Side-chain swaps in a minibinder against a CerR family protein

The binder covered a largely helical surface on the CerR family C-terminal domain-containing protein from Desulfobacter, a stretch of nonpolar side chains interspersed with arginines.

Target sequence: MAGSEQGPRVSRIILREQMFPSPAYDTIFEGFLKPVLNALSTLIMAASGECDPRQATFKAMTLMGQVVIFRVARETIVRGLDLEGYSPEELEEIRRVLVANALAITATPSESSIRK

Starting minibinder, 86 residues: MDEVIKRYEREIKKLRKEYGGDEEFKKIIEAFEFIIRFLKKLDKYKKYAKENGEEDDEDIRVFIFMLEVFLELFERLADRYDEKNN

Predicted complex (target, then binder):
Amino acid sequence: MAGSEQGPRVSRIILREQMFPSPAYDTIFEGFLKPVLNALSTLIMAASGECDPRQATFKAMTLMGQVVIFRVARETIVRGLDLEGYSPEELEEIRRVLVANALAITATPSESSIRK
Amino acid sequence: MDEVIKRYEREIKKLRKEYGGDEEFKKIIEAFEFIIRFLKKLDKYKKYAKENGEEDDEDIRVFIFMLEVFLELFERLADRYDEKNN
Repeated sequence: MAGSEQGPRVSRIILREQMFPSPAYDTIFEGFLKPVLNALSTLIMAASGECDPRQATFKAMTLMGQVVIFRVARETIVRGLDLEGYSPEELEEIRRVLVANALAITATPSESSIRK
Repeated sequence: MDEVIKRYEREIKKLRKEYGGDEEFKKIIEAFEFIIRFLKKLDKYKKYAKENGEEDDEDIRVFIFMLEVFLELFERLADRYDEKNN
């Protein structure tokens, strides 16, 4: 049971810096967002036959965006759906939608990858 | 949470054994591992917060949700790649 004096405060501060844009945004981008975007781009090219790295990056950004929007635009979404907040059941339902969208978007390469 | 983390750790071991020599797939495995490490930090924070009377934090629940979605996307796309090459 180590770190009881500083554990929760330090962990919360670290999470807040990683989750919210701030003067440390470059650190959050380099430490979390960029590796995820790069991995998604690589995987999209590998799994869908997308040969154009730019198109794969655009698709990766849309996948990142559809997930992140539920955090960034929480107030708009919660008010728009007349919710008090996100329940675990609602998040699971949203997950199913997001995964289905991602699989559809990456099912075939873009027209630029097919070559006209 | 512990069960989910253990499941994905087993998935990583399987992928590393099968595709560890594939340079492009190695980057995917590293990102997978990075997200798992982040989930472990969030799980420790969540457990500690619960012990200190700070119950169900929606912000943490949503962040865990985002990481789990990314893990599932990685898994599903990796499966699709595996099916194409095997």

The binder's third helix made most of the initial contacts, aided by its second helix and the loop between them. However plausible, all structures and binding effects here were computed, not measured.

1. The mutant with V62A and L77M was predicted to lose affinity relative to the start. In helix 3, Ala62 kept target Arg71 but lost valine's packing against Tyr86 and Leu91, while Met77 retained leucine's partners. The smaller side chain may have been responsible, but the pose also moved and neither swap was tested alone.

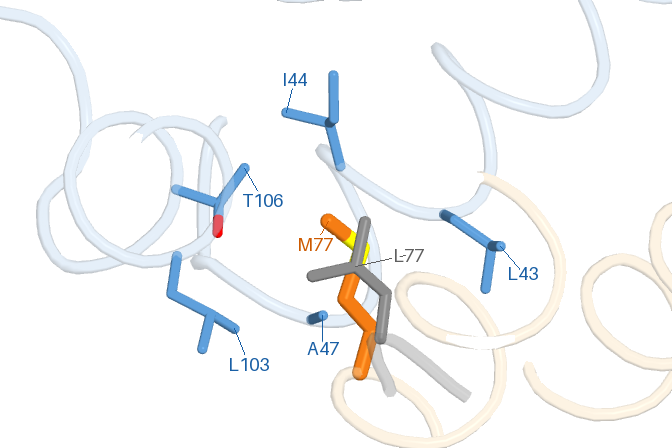
L77M beside target Leu43, Ala47 and Thr106, with the old side chain gray, the new one orange and target residues blue. Each close-up shows one of several predicted models, with close polar atoms joined by dashes; the description keeps to bonds found in a majority of the models.

2. Under E72D, the modelled interaction was essentially unaffected, and the start remained the running best. The shorter acid in helix 3 kept the salt bridge to target Arg95 but no longer reached Val99, suggesting that this packing contributed little.

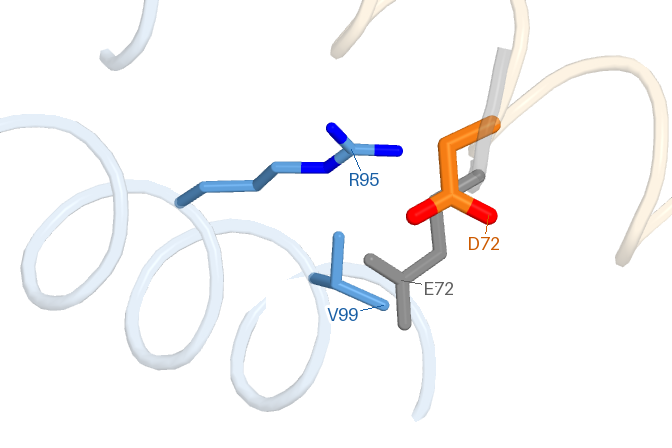
E72D with target Arg95 and Val99.

3. With V62M introduced, the computed verdict for binding was no real change. Methionine kept valine's partners and added target Phe70, but binder Tyr45 and Arg61 lost packing elsewhere, perhaps cancelling the gain. The swap was not kept.

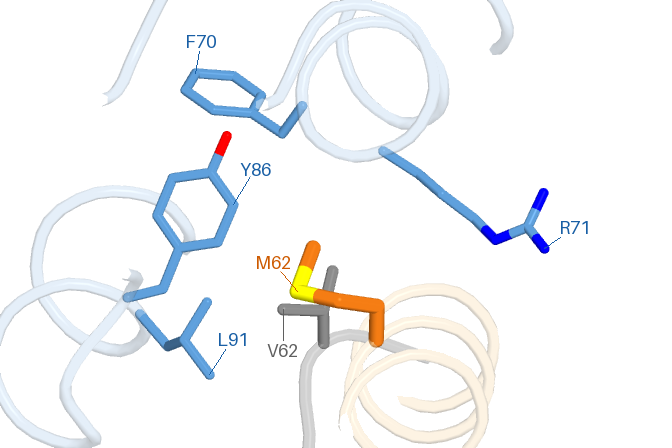
V62M among target Phe70, Arg71, Tyr86 and Leu91.

4. Swapping in F65M and R80L loosened the binder's predicted hold. In helix 3, Met65 lost the ring's contact with target Leu98. Leu80 still touched target Ala47 but could not reproduce arginine's hydrogen bonds to Leu103 and Thr106. Either loss could have mattered, and both swaps were dropped.

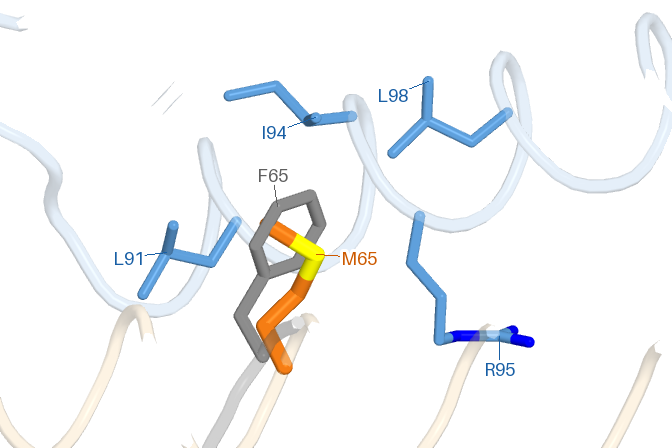
F65M against target Leu91, Ile94, Arg95 and Leu98.

5. Once F70M and E72V were made, the expected interaction stayed about level with the running best. In an altered pose, Met70 met target Leu43 instead of Val36, Met64 and Val67. Val72 traded the salt bridge with target Arg95 for packing against Leu103. A new bridge from binder Asp59 to target Arg71 may have compensated. Neither swap was retained.

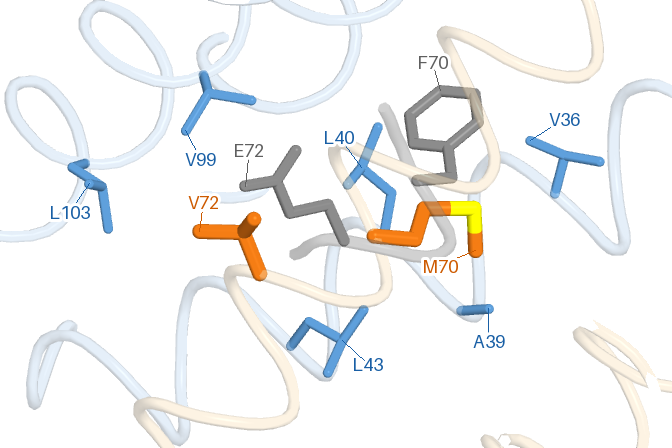
F70M and E72V near target Val36, Leu43, Val99 and Leu103, with the old binder laid onto the new pose.

6. For E24D with I35Y, the prediction was a gain of affinity. The old helix 2 side chains had only grazed target Thr42 and Val36, respectively, and neither replacement made a lasting contact, so direct contacts did not explain the gain. Nearby, binder Ile28 gained target Ala46, and binder Ala31 gained Ala39 and Thr42. This mutant became the running best.

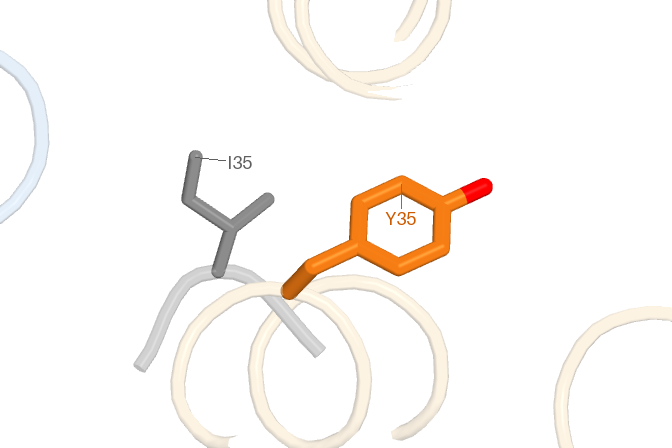
I35Y, with the old binder laid onto the new pose and no target residue near enough to draw.

7. Under F38I and F70M, binding was disfavoured in the model. Ile38 lost the ring's faint contact with target Phe32 and Val36. As the binder shifted, Met70 kept target Val67 but exchanged Val36 and Met64 for Leu40. F70M had been tolerated in mutant 5, so it could not be blamed alone. The pair was discarded.

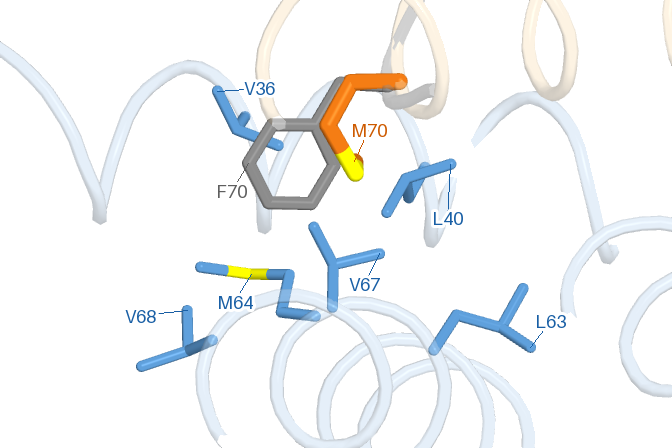
F70M among target Val36, Leu40, Met64 and Val67.

8. Introducing R61N brought a large predicted impairment. Arg61, early in helix 3, had hydrogen-bonded to the backbone of target Tyr86 and lain against Pro88. Asparagine merely brushed target Leu91, and the binder repositioned. Its side chain was probably too short to anchor that target loop, and arginine stayed.

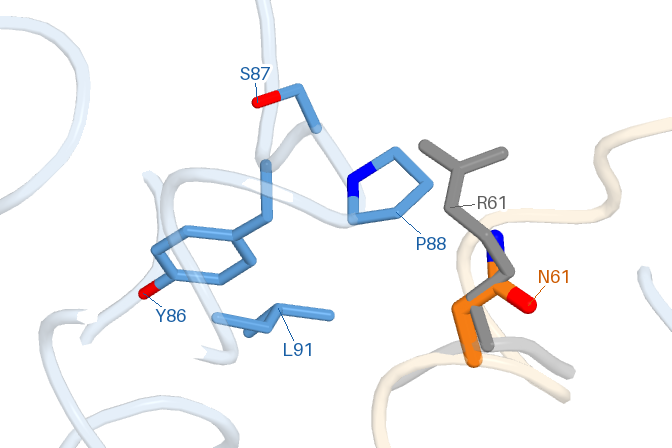
R61N beside target Tyr86, Ser87, Pro88 and Leu91.

9. Together, V69T and L73M tightened the computed hold on the target. In mid-helix 3, Thr69, similar in shape to valine, kept target Val67, Arg95 and Leu98. The longer Met73 added target Val67 to Leu63, Val99 and Ala102. That reach may have filled the nonpolar patch better, though the swaps were not separated. Both were carried forward.

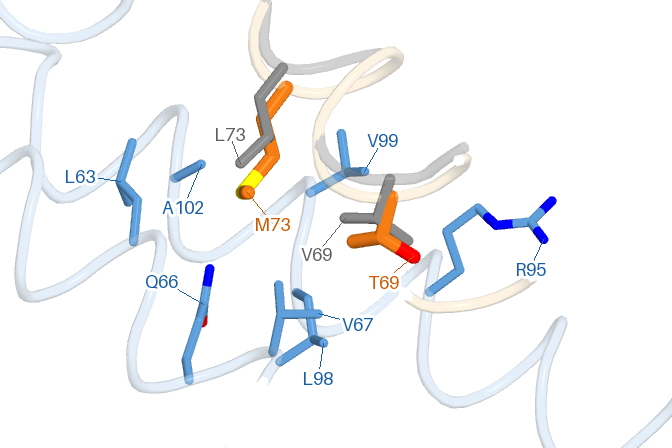
L73M and V69T with target Leu63, Val67, Arg95, Leu98, Val99 and Ala102.

10. Once F63L was made, the predicted interaction was undermined. The helix 3 ring had rested against target Gly7, Pro8 and Ser11, whereas leucine met Phe20. The pose changed, and binder Phe34 left target Pro35 and Val36. The broad ring may have helped seat the binder, and it was retained.

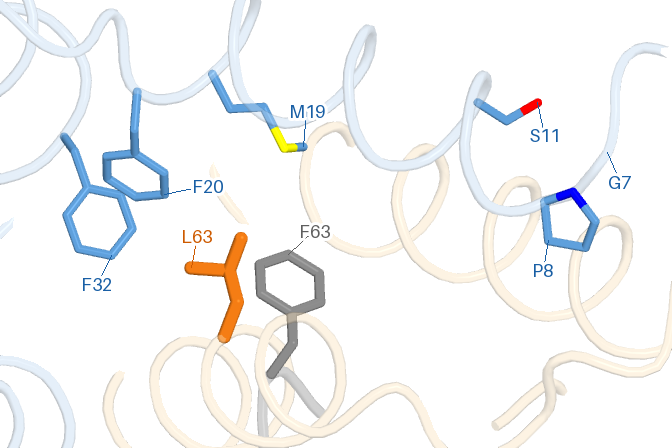
F63L with target Gly7, Pro8, Ser11 and Phe20.

11. For F74M, the predicted outcome was higher affinity. Phe74 in helix 3 had touched target Ala39 and Leu43, and methionine reached Leu40 as well. The binder resettled, bringing its Asp24 onto target Thr42 and its Phe25 onto Leu43, while shedding some other helix 2 contacts. A flexible chain may have fitted this spot better than a rigid ring. This became the running best.

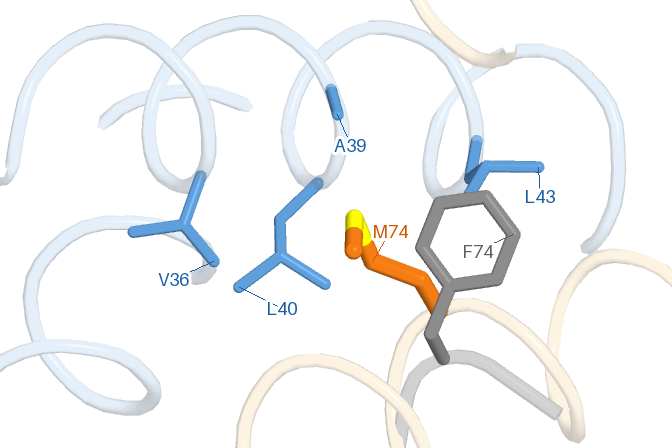
F74M against target Val36, Ala39, Leu40 and Leu43.

12. With Y45F and E72K, interaction was computed to be disfavoured. Phe45 in helix 2 kept target Leu15 but exchanged Arg12 for Met19. Lys72 lost the salt bridge and put a positive charge near target Arg95. Mutant 5 had tolerated losing that bridge, so repulsion or the missing tyrosine hydroxyl may have contributed. Neither swap was kept.

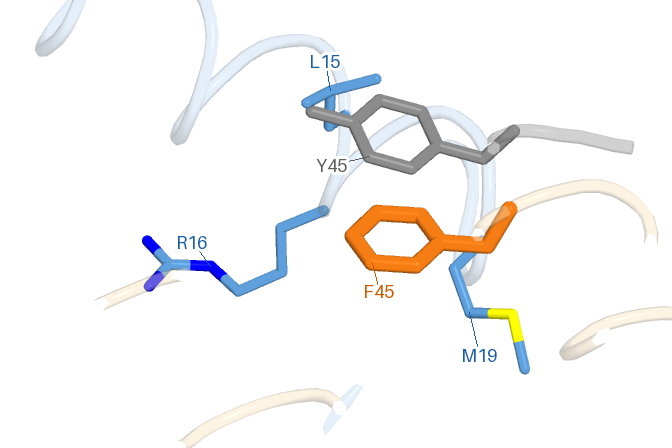
Y45F near target Leu15, Arg16 and Met19, with the old binder laid onto the new pose.

13. When E54A was introduced, the modelled verdict was impaired binding. The loop glutamate had packed against target Arg12 and formed a salt bridge with it, while alanine only skimmed Arg12 and Leu15. Losing the charge pair was the likely cost, and Glu54 stayed.

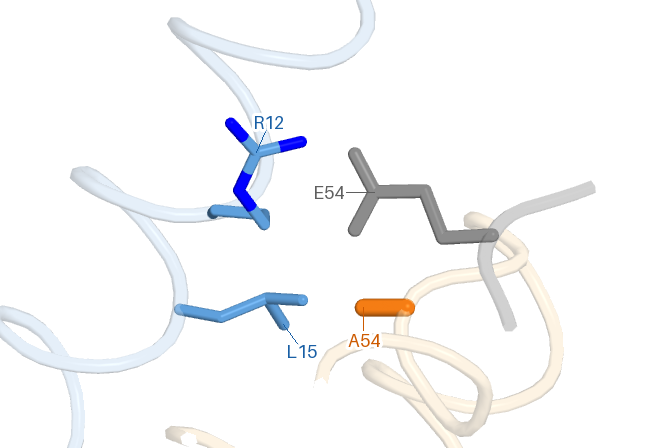
E54A near target Arg12 and Leu15, with the old binder laid onto the new pose.

14. The Y45K swap left the binder with a looser predicted hold. Tyrosine had lain against target Arg12 and Leu15, but lysine found no stable partner. A flexible, positive side chain presumably suited this arginine-bearing helix poorly. The running best stood.

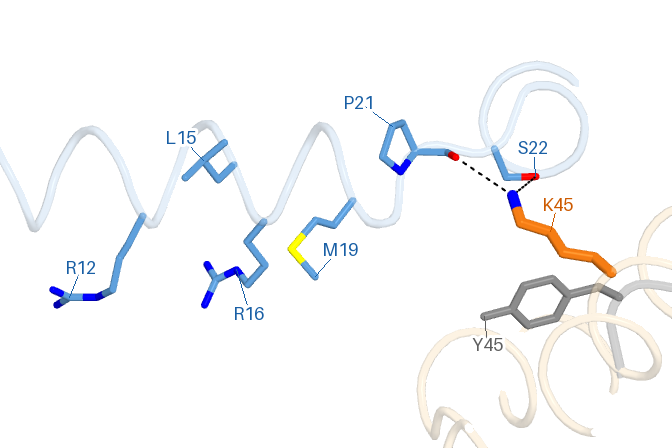
Y45K with target Arg12, Leu15, Arg16 and Met19.

15. Once A31L and T69W were made, the expected interaction was severely weakened. Leu31 touched target Ala39 instead of Pro35, and Trp69 added target Leu63 and Val99 to threonine's partners. Farther away, binder Leu42 and Tyr45 lost their packing on the target. The added bulk may have prevented even seating, though neither swap was isolated. Both were rejected.

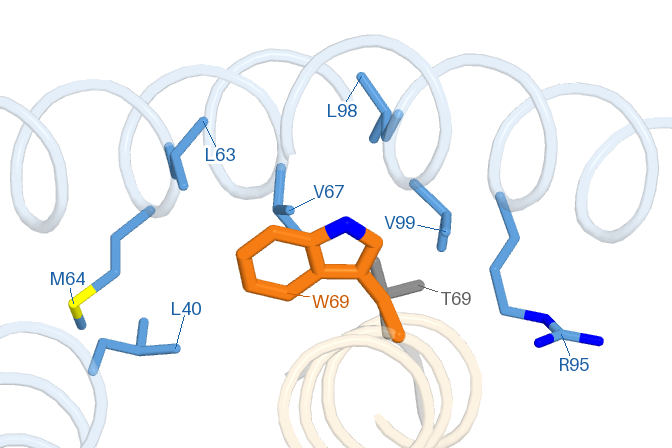
T69W among target Leu63, Val67, Arg95, Leu98 and Val99.

16. For D24P with E58A, a loss of affinity was predicted. Pro24 gave up target Thr42. Ala58 lost glutamate's salt bridge to target Arg74, its hydrogen bond to the Tyr86 backbone and most of its loop packing. Those losses seemed the likelier cause, but proline could also have disturbed helix 2. The pair was dropped.

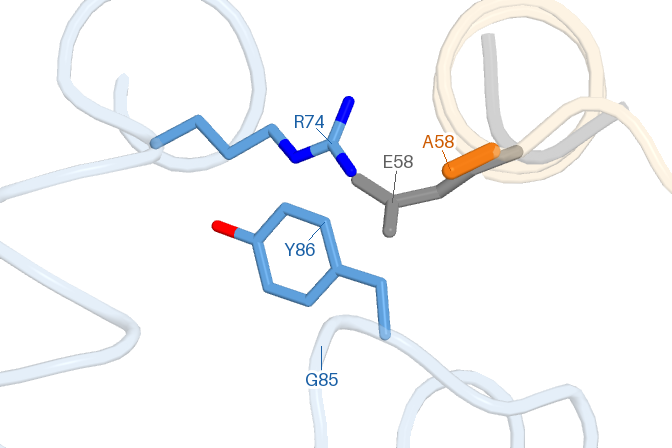
E58A beside target Arg74, Gly85 and Tyr86.

The overall best was mutant 11, carrying E24D, I35Y, V69T, L73M and F74M. It was predicted to bind far better than the start, with a confidently modelled interface.

Final sequence: MDEVIKRYEREIKKLRKEYGGDEDFKKIIEAFEFYIRFLKKLDKYKKYAKENGEEDDEDIRVFIFMLETFLEMMERLADRYDEKNN

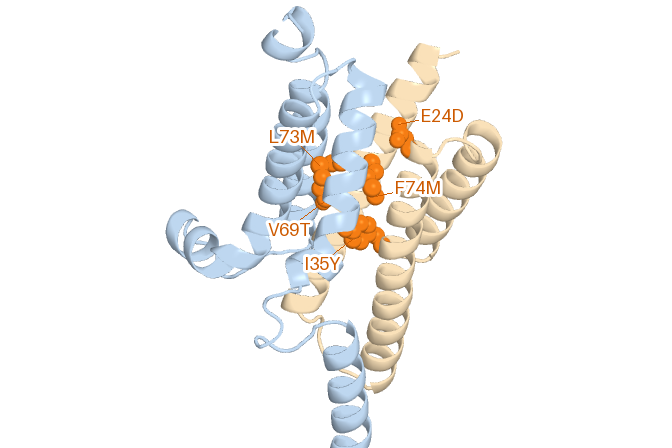
The final complex, with the target pale blue, the binder pale orange and side chains that differ from the start as orange spheres.

For this target, the predictions favoured a mostly nonpolar face on binder helix 3: rings at Phe63, Phe65 and Phe70, a compact residue at 69, and flexible methionines at 73 and 74 against target Leu40, Leu43, Leu63 and Val67. Helix 2 supported this face with small Ala31, Tyr35 against target Phe32, Pro35 and Val36, and Tyr45 against target Arg12 and Leu15.

Around that core, they favoured long charged side chains: binder Glu54 and Glu58 facing target Arg12 and Arg74, and binder Arg61 and Arg80 reaching the target backbone. Single swaps supported Tyr45, Glu54, Arg61, Phe63 and Met74 most directly, while the other preferences rested on paired swaps. Positions 62 and 72 tolerated some variation. The predictions argued against shortening the polar anchors, placing lysine near the target's arginines, or enlarging positions 31 and 69 together.